# Reshaping a minibinder against sulfur reductase DrsE

The surface this binder covers on DrsE, a sulfur reductase from Thermoprotei, centers on a helix with exposed hydrophobic side chains. Beside it lies a polar patch of asparagine, glutamine and serine, while a nearby strand offers a tyrosine and a lysine.

Target sequence: MYRIVVQINDAEKLASSLNSVINLRNDLQDAEIEVVFHQSAIKALLKNGNFVNTINDLISHRITVVGCRNSLNSQRLTEDMLLQGVKVVQAGVGEIVRKQAEGWIYLKL

Starting minibinder, 92 residues: NSEADWPDPLLPDMIAGEIRDIFGPDAPEPVKEIIRGFEAIEGPINLRTAVSLLEPFEKIDPEALPEEFRETLRNARQLRREIKETLERSES

Predicted complex (target, then binder):
Amino acid sequence: MYRIVVQINDAEKLASSLNSVINLRNDLQDAEIEVVFHQSAIKALLKNGNFVNTINDLISHRITVVGCRNSLNSQRLTEDMLLQGVKVVQAGVGEIVRKQAEGWIYLKL
Amino acid sequence: NSEADWPDPLLPDMIAGEIRDIFGPDAPEPVKEIIRGFEAIEGPINLRTAVSLLEPFEKIDPEALPEEFRETLRNARQLRREIKETLERSES
Repeated sequence: MYRIVVQINDAEKLASSLNSVINLRNDLQDAEIEVVFHQSAIKALLKNGNFVNTINDLISHRITVVGCRNSLNSQRLTEDMLLQGVKVVQAGVGEIVRKQAEGWIYLKL
Repeated sequence: NSEADWPDPLLPDMIAGEIRDIFGPDAPEPVKEIIRGFEAIEGPINLRTAVSLLEPFEKIDPEALPEEFRETLRNARQLRREIKETLERSES
């Protein structure tokens, strides 16, 4: 069973990045998948964003969705603006490092 | 091919981006120097190198920064601490 931590960091690539996550879930049904959104991509997690249905779908298919507090702050956003079910960590990079050290496969999508 | 196929240990631009998130576009010059240090590196770095390259944040005097950057300095130090703790666990 694979454990995969995914980095998504670019708001301008969100449509393709999220499609890649969907394909990853479909291809690896038994994998544990965590997706860390940081930098400009934190916008994907907004309640009023363009990707609400997609993010909710990821969560409903047992994908852990993580946002970065440093990125929220830099975008002048607050944690209460995020979709329900999203986890928040202080630094997205720190989360990715911890998962790699635990043996998770790192992908940048 | 190792840079293209395996992004572990760490990509320097991932770390540079996190630092930019922490401090914003008006980061003090000492912070910008740290960011440029990561951006100048071609290819991945390991955890030990990342911890070393972040050490200058420990040497910045918070009193020498505008007040709005003191919490962000703590967040940068926290990033380094998280990476260092991860390194220490992987080596024990």

The binder's first helix sets Met14 against the target's Val93 and Ile96 and extends Glu18 and Asp21 into the polar patch. Its fourth helix covers the target's Val97 and pairs Glu82 with the target's Arg98.

Every structure and outcome here is a computed prediction, untested by experiment. Each candidate makes substitutions in the best design so far and is compared with it.

## Ile22Phe

Predicted affinity falls sharply. Ile22, in the first helix, rests against the target's Asn70, and with phenylalanine there the binder cannot be placed reliably. A rigid ring may be too bulky for this spot.

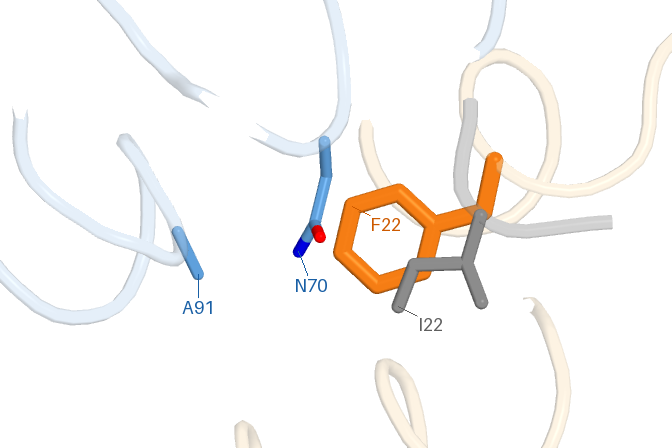
Ile22Phe beside Asn70 and Ala91, with the old side chain in gray, the new one in orange and target residues in blue. Dashes in these pictures mark polar contacts in a single prediction; the discussion ignores those that don't recur across predictions.

## Asp21Asn and Ile22Val

This candidate scores far below the starting design and has no dependable binding position. Asp21 normally hydrogen-bonds to the target's Ser71, Ser74 and Gln39 backbone. Asparagine removes its charge while valine shortens its neighbor, and either could be responsible.

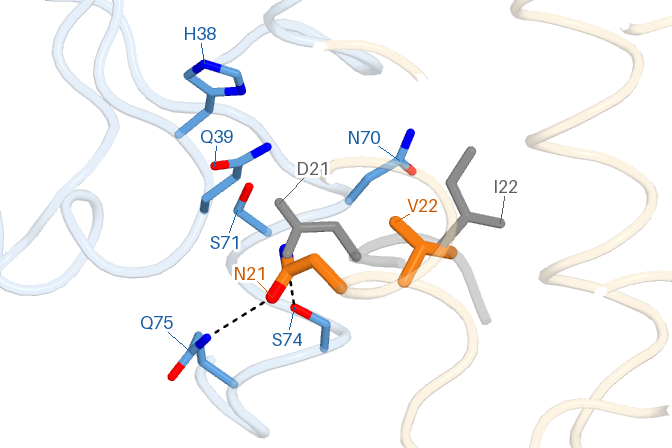
Asp21Asn and Ile22Val near the target's Gln39, Asn70, Ser71 and Ser74.

## Asp21Ala and Arg89Lys

The modelled interaction gets weaker, and its geometry becomes uncertain. Alanine cannot make Asp21's side-chain hydrogen bonds. Since Arg89, in the fourth helix, only grazes the target's Arg98, the lost aspartate seems the likelier cause.

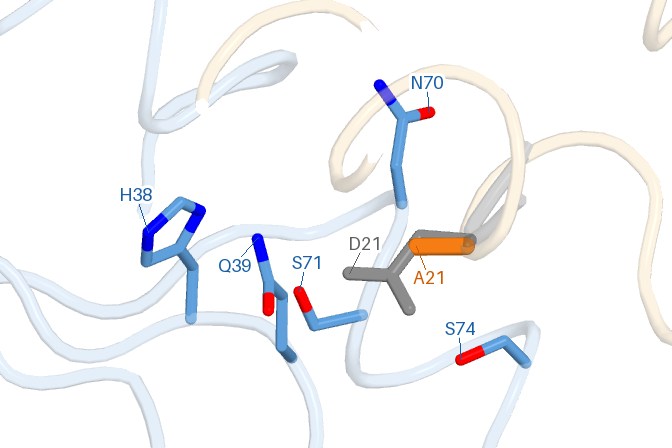
Asp21Ala, laid onto the earlier design's pose, with the target's Gln39, Ser71 and Ser74.

## Pro7Ala and Ile22Val

The pair comes out behind in the prediction, with no trustworthy placement. Pro7 has no lasting target contact but may stiffen its loop, and valine offers the target's Asn70 less surface than isoleucine does.

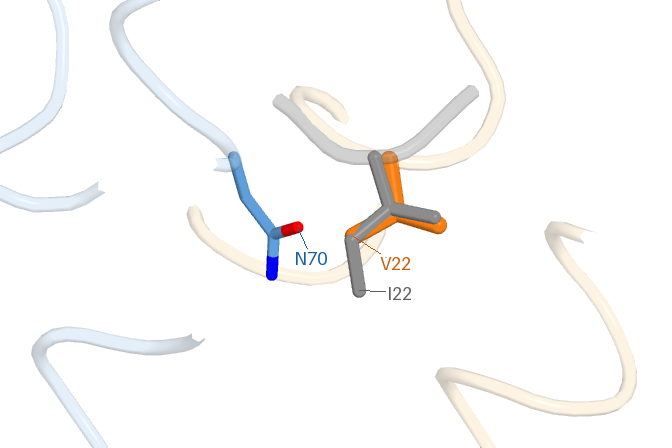
Ile22Val next to the target's Asn70.

## Leu11Tyr and Gln78Met

Predicted affinity falls. In the starting design, Leu11 in the first helix skims the target's Tyr106, and Gln78 in the fourth skims its Gln90. The candidate's placement is uncertain, and these faint contacts do not explain the loss.

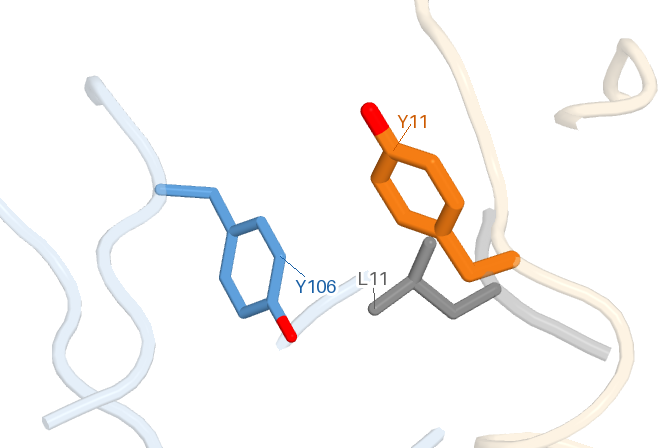
Leu11Tyr beside the target's Tyr106.

## Gly17Ala and Asp21Glu

Together these score below the starting design, leaving the complex poorly defined. Gly17 lies just within reach of the target's Gln39. Adding a methyl group there while lengthening Asp21, one helical turn away, may crowd the polar patch.

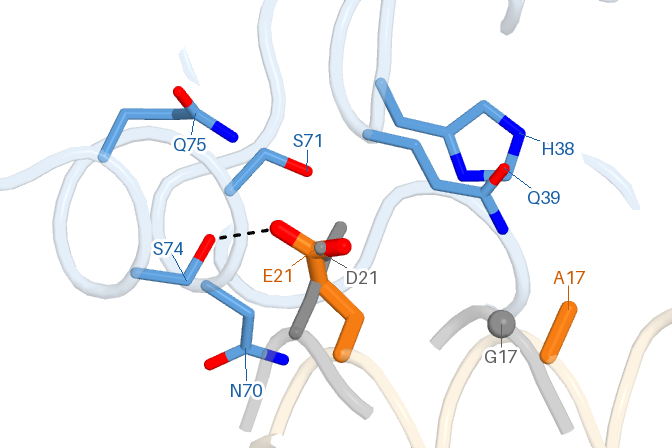
Gly17Ala and Asp21Glu facing the target's His38, Gln39, Ser71 and Ser74.

## Trp6Arg and Leu10Phe

Predicted affinity rises sharply, making this the best design so far. Both positions sit in the loop before the first helix. Trp6 has no lasting target contact, whereas Arg6 brushes the target's Gln100. Position 10 trades the target's Val97 for Tyr106, where two aromatic rings can meet.

The binder's Met14 also reaches that tyrosine, and its Glu3 meets the target's Ala101. The ring contact plausibly helps, though this candidate cannot separate the substitutions. Both carry forward.

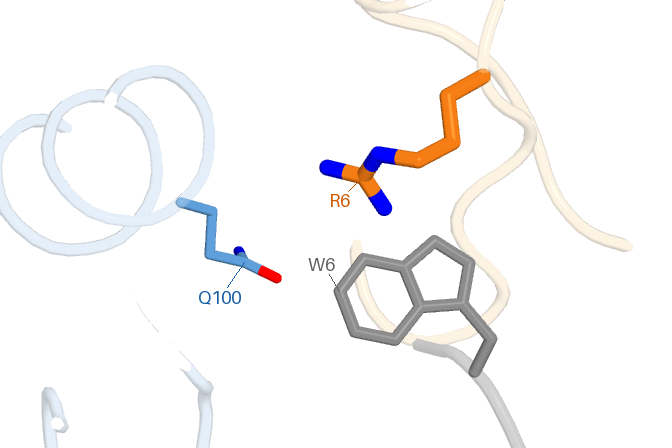
Trp6Arg near the target's Gln100, with the old binder laid onto the new pose.

## Phe10Leu and Thr86Phe

The modelled interaction gets much weaker, and no clear binding arrangement emerges. Leucine removes the ring that meets the target's Tyr106. In the fourth helix, phenylalanine replaces a small threonine lying against the target's Val97 and may not fit.

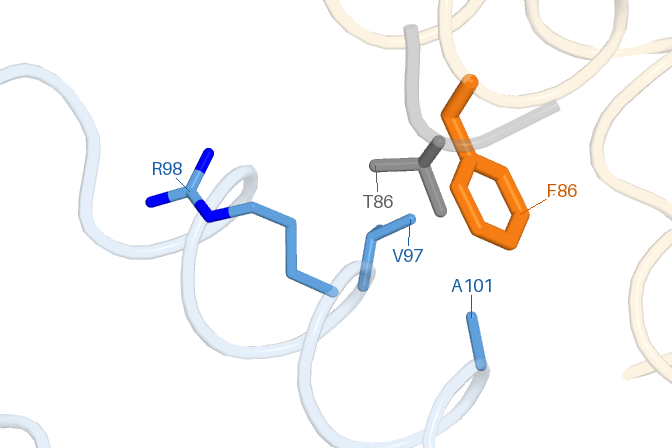
Thr86Phe alongside the target's Val97, Arg98 and Ala101.

## Glu18Ile and Glu82Lys

This candidate lands far behind in the prediction, its position on the target unresolved. Isoleucine cannot replace Glu18's hydrogen bonds to the target's Asn70 and Val93 backbone. Lysine puts a positive charge where Glu82 forms a salt bridge with the target's Arg98. Either change could be costly.

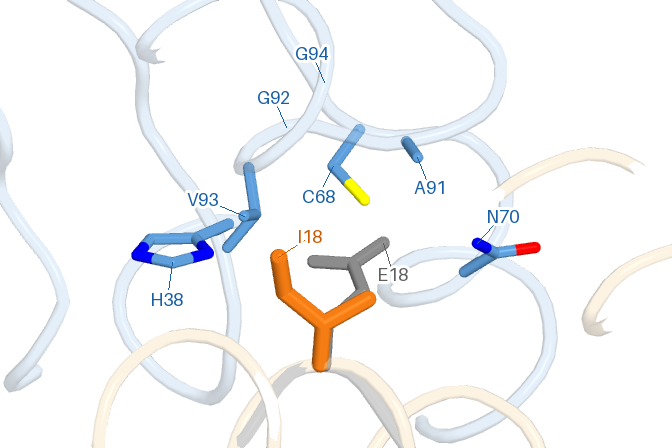
Glu18Ile, laid onto the earlier design's pose, among the target's Asn70, Ala91 and Val93.

## Leu11Arg and Asn75Phe

Predicted affinity drops steeply. Arg11 lies against the target's Tyr106 but also approaches its Lys108, where like charges may repel. The binder's Phe10 leaves Tyr106 for the target's Val97 and Gln100. In the fourth helix, Phe75 makes fuller contact with the target's Gln90 than asparagine does, without rescuing the pair.

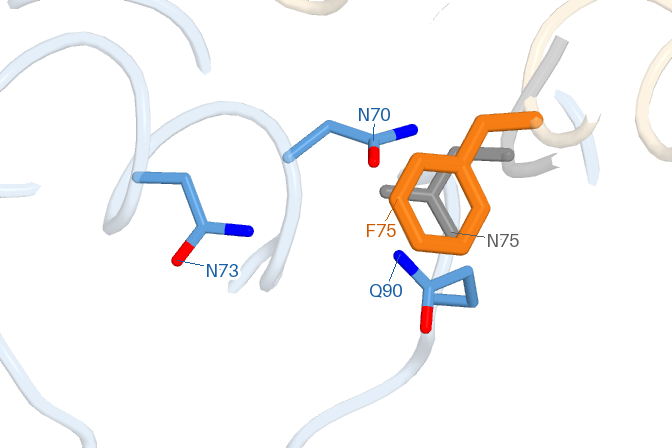
Asn75Phe near the target's Asn70, Asn73 and Gln90.

## Ile22Met

The prediction is about level, so Ile22 stays. Methionine keeps the contact with the target's Asn70, perhaps because it can flex where phenylalanine cannot. The binder's Gly17 gains a backbone hydrogen bond to the target's Gln39, while its Glu18 and Asp21 give up some hydrogen bonding.

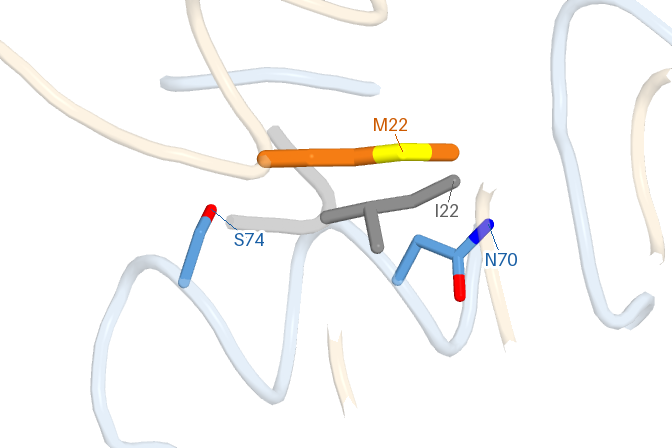
Ile22Met with the target's Asn70 and Ser74.

## Leu47Tyr

This substitution scores far below the best design so far. Leu47, in the third helix, sits against the target's Val97. Tyrosine keeps that contact and adds a hydrogen bond to the valine's backbone, so the contacts do not explain the loss. Fitting a larger, more polar group here may carry a cost.

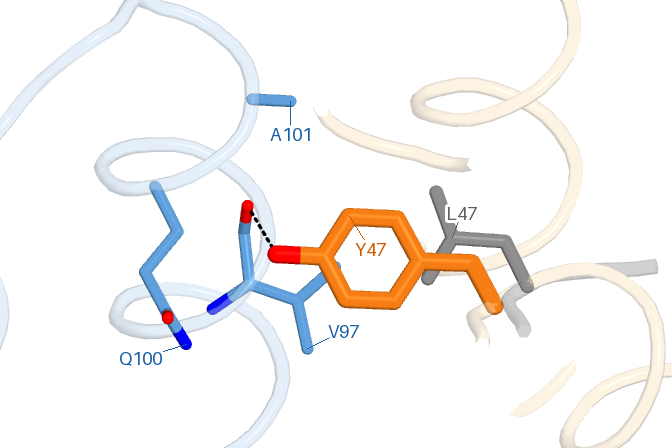
Leu47Tyr beside the target's Val97, Gln100 and Ala101.

## Asp21Glu and Thr86Val

Predicted affinity holds roughly steady, and neither substitution is kept. Glu21 retains the hydrogen bond to the target's Ser74 but loses those to Ser71 and the Gln39 backbone. Val86, similar in size to threonine, still covers the target's Val97 and also meets Arg98.

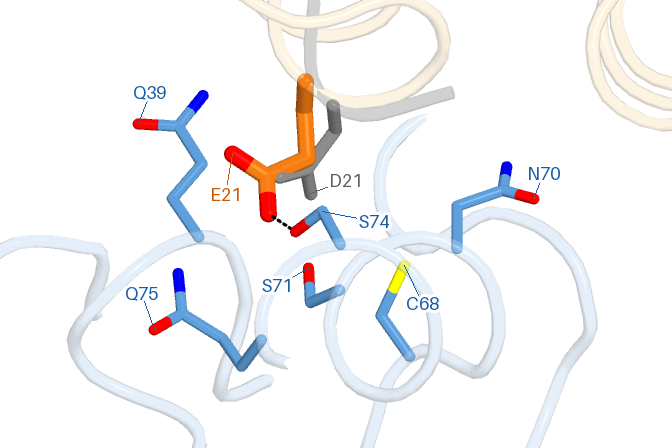
Asp21Glu among the target's Gln39, Ser71 and Ser74.

## Phe10Leu and Ile15Leu

The modelled interaction weakens greatly. Leu10 still contacts the target's Tyr106, and position 15, in the first helix, only grazes the target's Val93 with either side chain. The contacts reveal little: the missing ring may matter, as may altered packing within the binder.

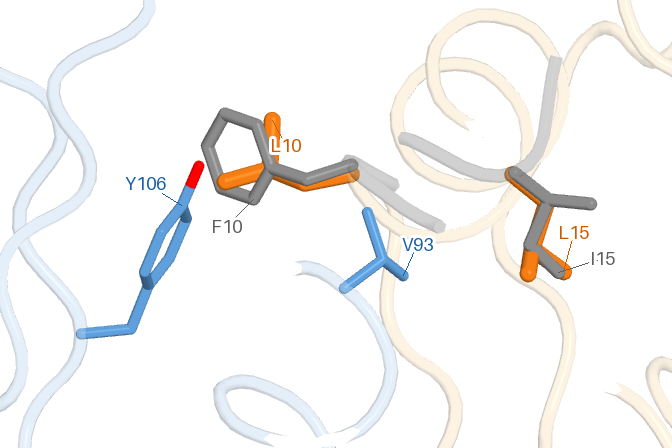
Phe10Leu and Ile15Leu with the target's Val93 and Tyr106.

## Glu18Asp

Little changes in predicted affinity, and Glu18 stays. The shorter acid keeps the hydrogen bond to the target's Val93 backbone and exchanges Asn70 for His38 and Gln39 as partners. The patch seems able to hold a carboxylate in more than one way.

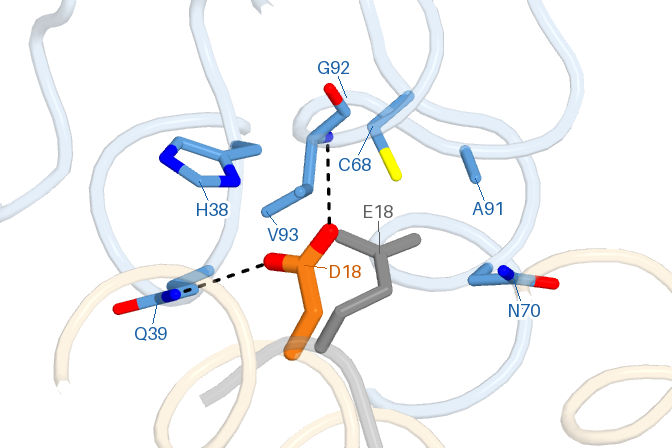
Glu18Asp amid the target's His38, Gln39, Asn70 and Val93.

## Asp8Tyr

This candidate comes out far ahead in the prediction and becomes the best design so far. Asp8, in the opening loop, hardly reaches the target's Gln100, while Tyr8 lies against both Gln100 and Val97. A broad ring probably covers this partly hydrophobic surface better than a small charged group. The binder's Arg6 also gains a hydrogen bond to the Gln100 backbone, though its Glu3 leaves the target's Ala101.

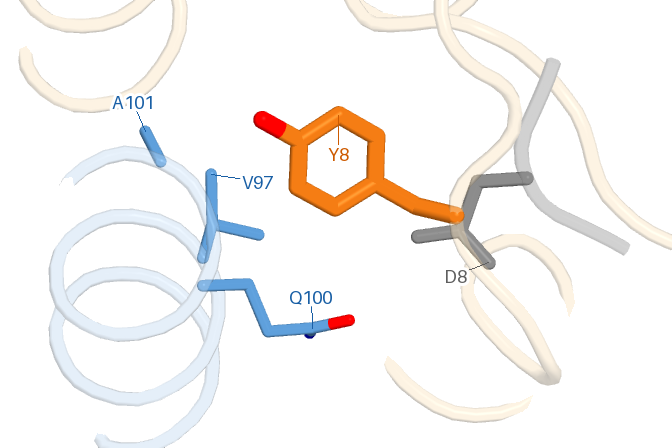
Asp8Tyr next to the target's Val97, Gln100 and Ala101.

## Phe10Gly

The modelled interaction is about as strong as before, and Phe10 is retained. Glycine gives up the ring's contacts with the target's Tyr106 and Lys108, while the binder's Leu79 gains one with the target's Val93. With Tyr8 present, the loop may depend less on position 10.

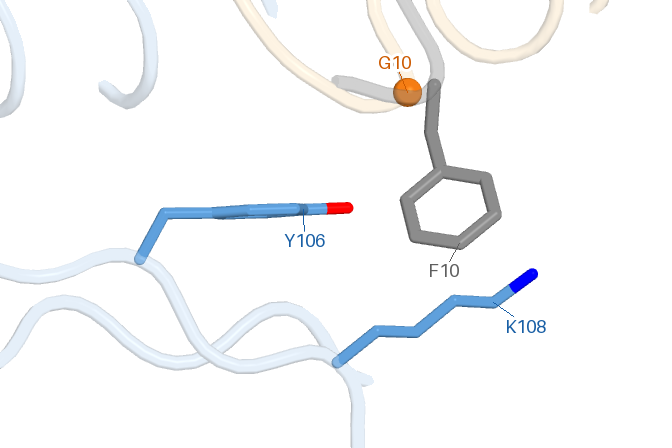
Phe10Gly beside the target's Tyr106 and Lys108.

## Pro9Leu and Leu47Ile

Predicted affinity falls a long way. Pro9 rests on the target's Tyr106, whereas Leu9 hydrogen-bonds through its backbone to the target's Gln100. The binder's Phe10 loses Tyr106 and its Arg6 loses the bond to Gln100, suggesting a shifted loop. Ile47 also retains only a faint contact with the target's Val97, so the blame could be shared.

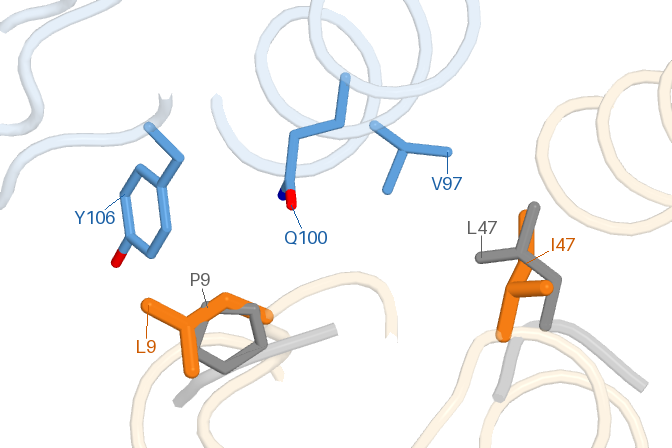
Pro9Leu and Leu47Ile near the target's Val97, Gln100 and Tyr106.

## The best design: Trp6Arg, Asp8Tyr and Leu10Phe

The best design overall scores far above the start and has a confidently predicted interface. All three substitutions lie in the opening loop.

Final sequence: NSEADRPYPFLPDMIAGEIRDIFGPDAPEPVKEIIRGFEAIEGPINLRTAVSLLEPFEKIDPEALPEEFRETLRNARQLRREIKETLERSES

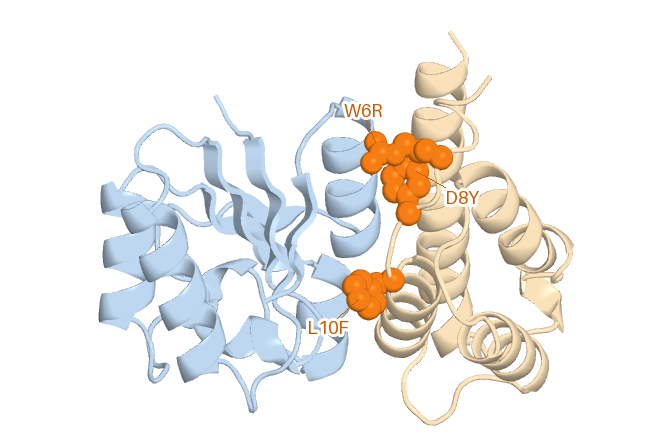
The final complex, with the target in pale blue, the binder in pale orange and the Trp6Arg, Asp8Tyr and Leu10Phe side chains as orange spheres.

## What DrsE wants from a binder

The predictions favor a loop that covers the target's Val97, Gln100 and Tyr106. Tyrosine at binder position 8 has the clearest support. Arg6 and Phe10 help as a pair, although the ring at 10 appears dispensable once Tyr8 is present, and Pro9 may hold the loop in shape.

At the polar patch, they favor acids at binder positions 18 and 21, with some latitude in length, and isoleucine or methionine at 22. The best design also keeps hydrophobic Met14 and Leu47 and compact Thr86 against the target's helix, and acidic Glu82 opposite the target's Arg98. The case for Met14 rests on contacts alone.

The predictions argue most directly against phenylalanine at 22 and tyrosine at 47. Paired substitutions add tentative warnings against removing the acids at 18 and 21, putting a bulky ring at 86, or placing positive charges at 11 and 82, near the target's Lys108 and Arg98.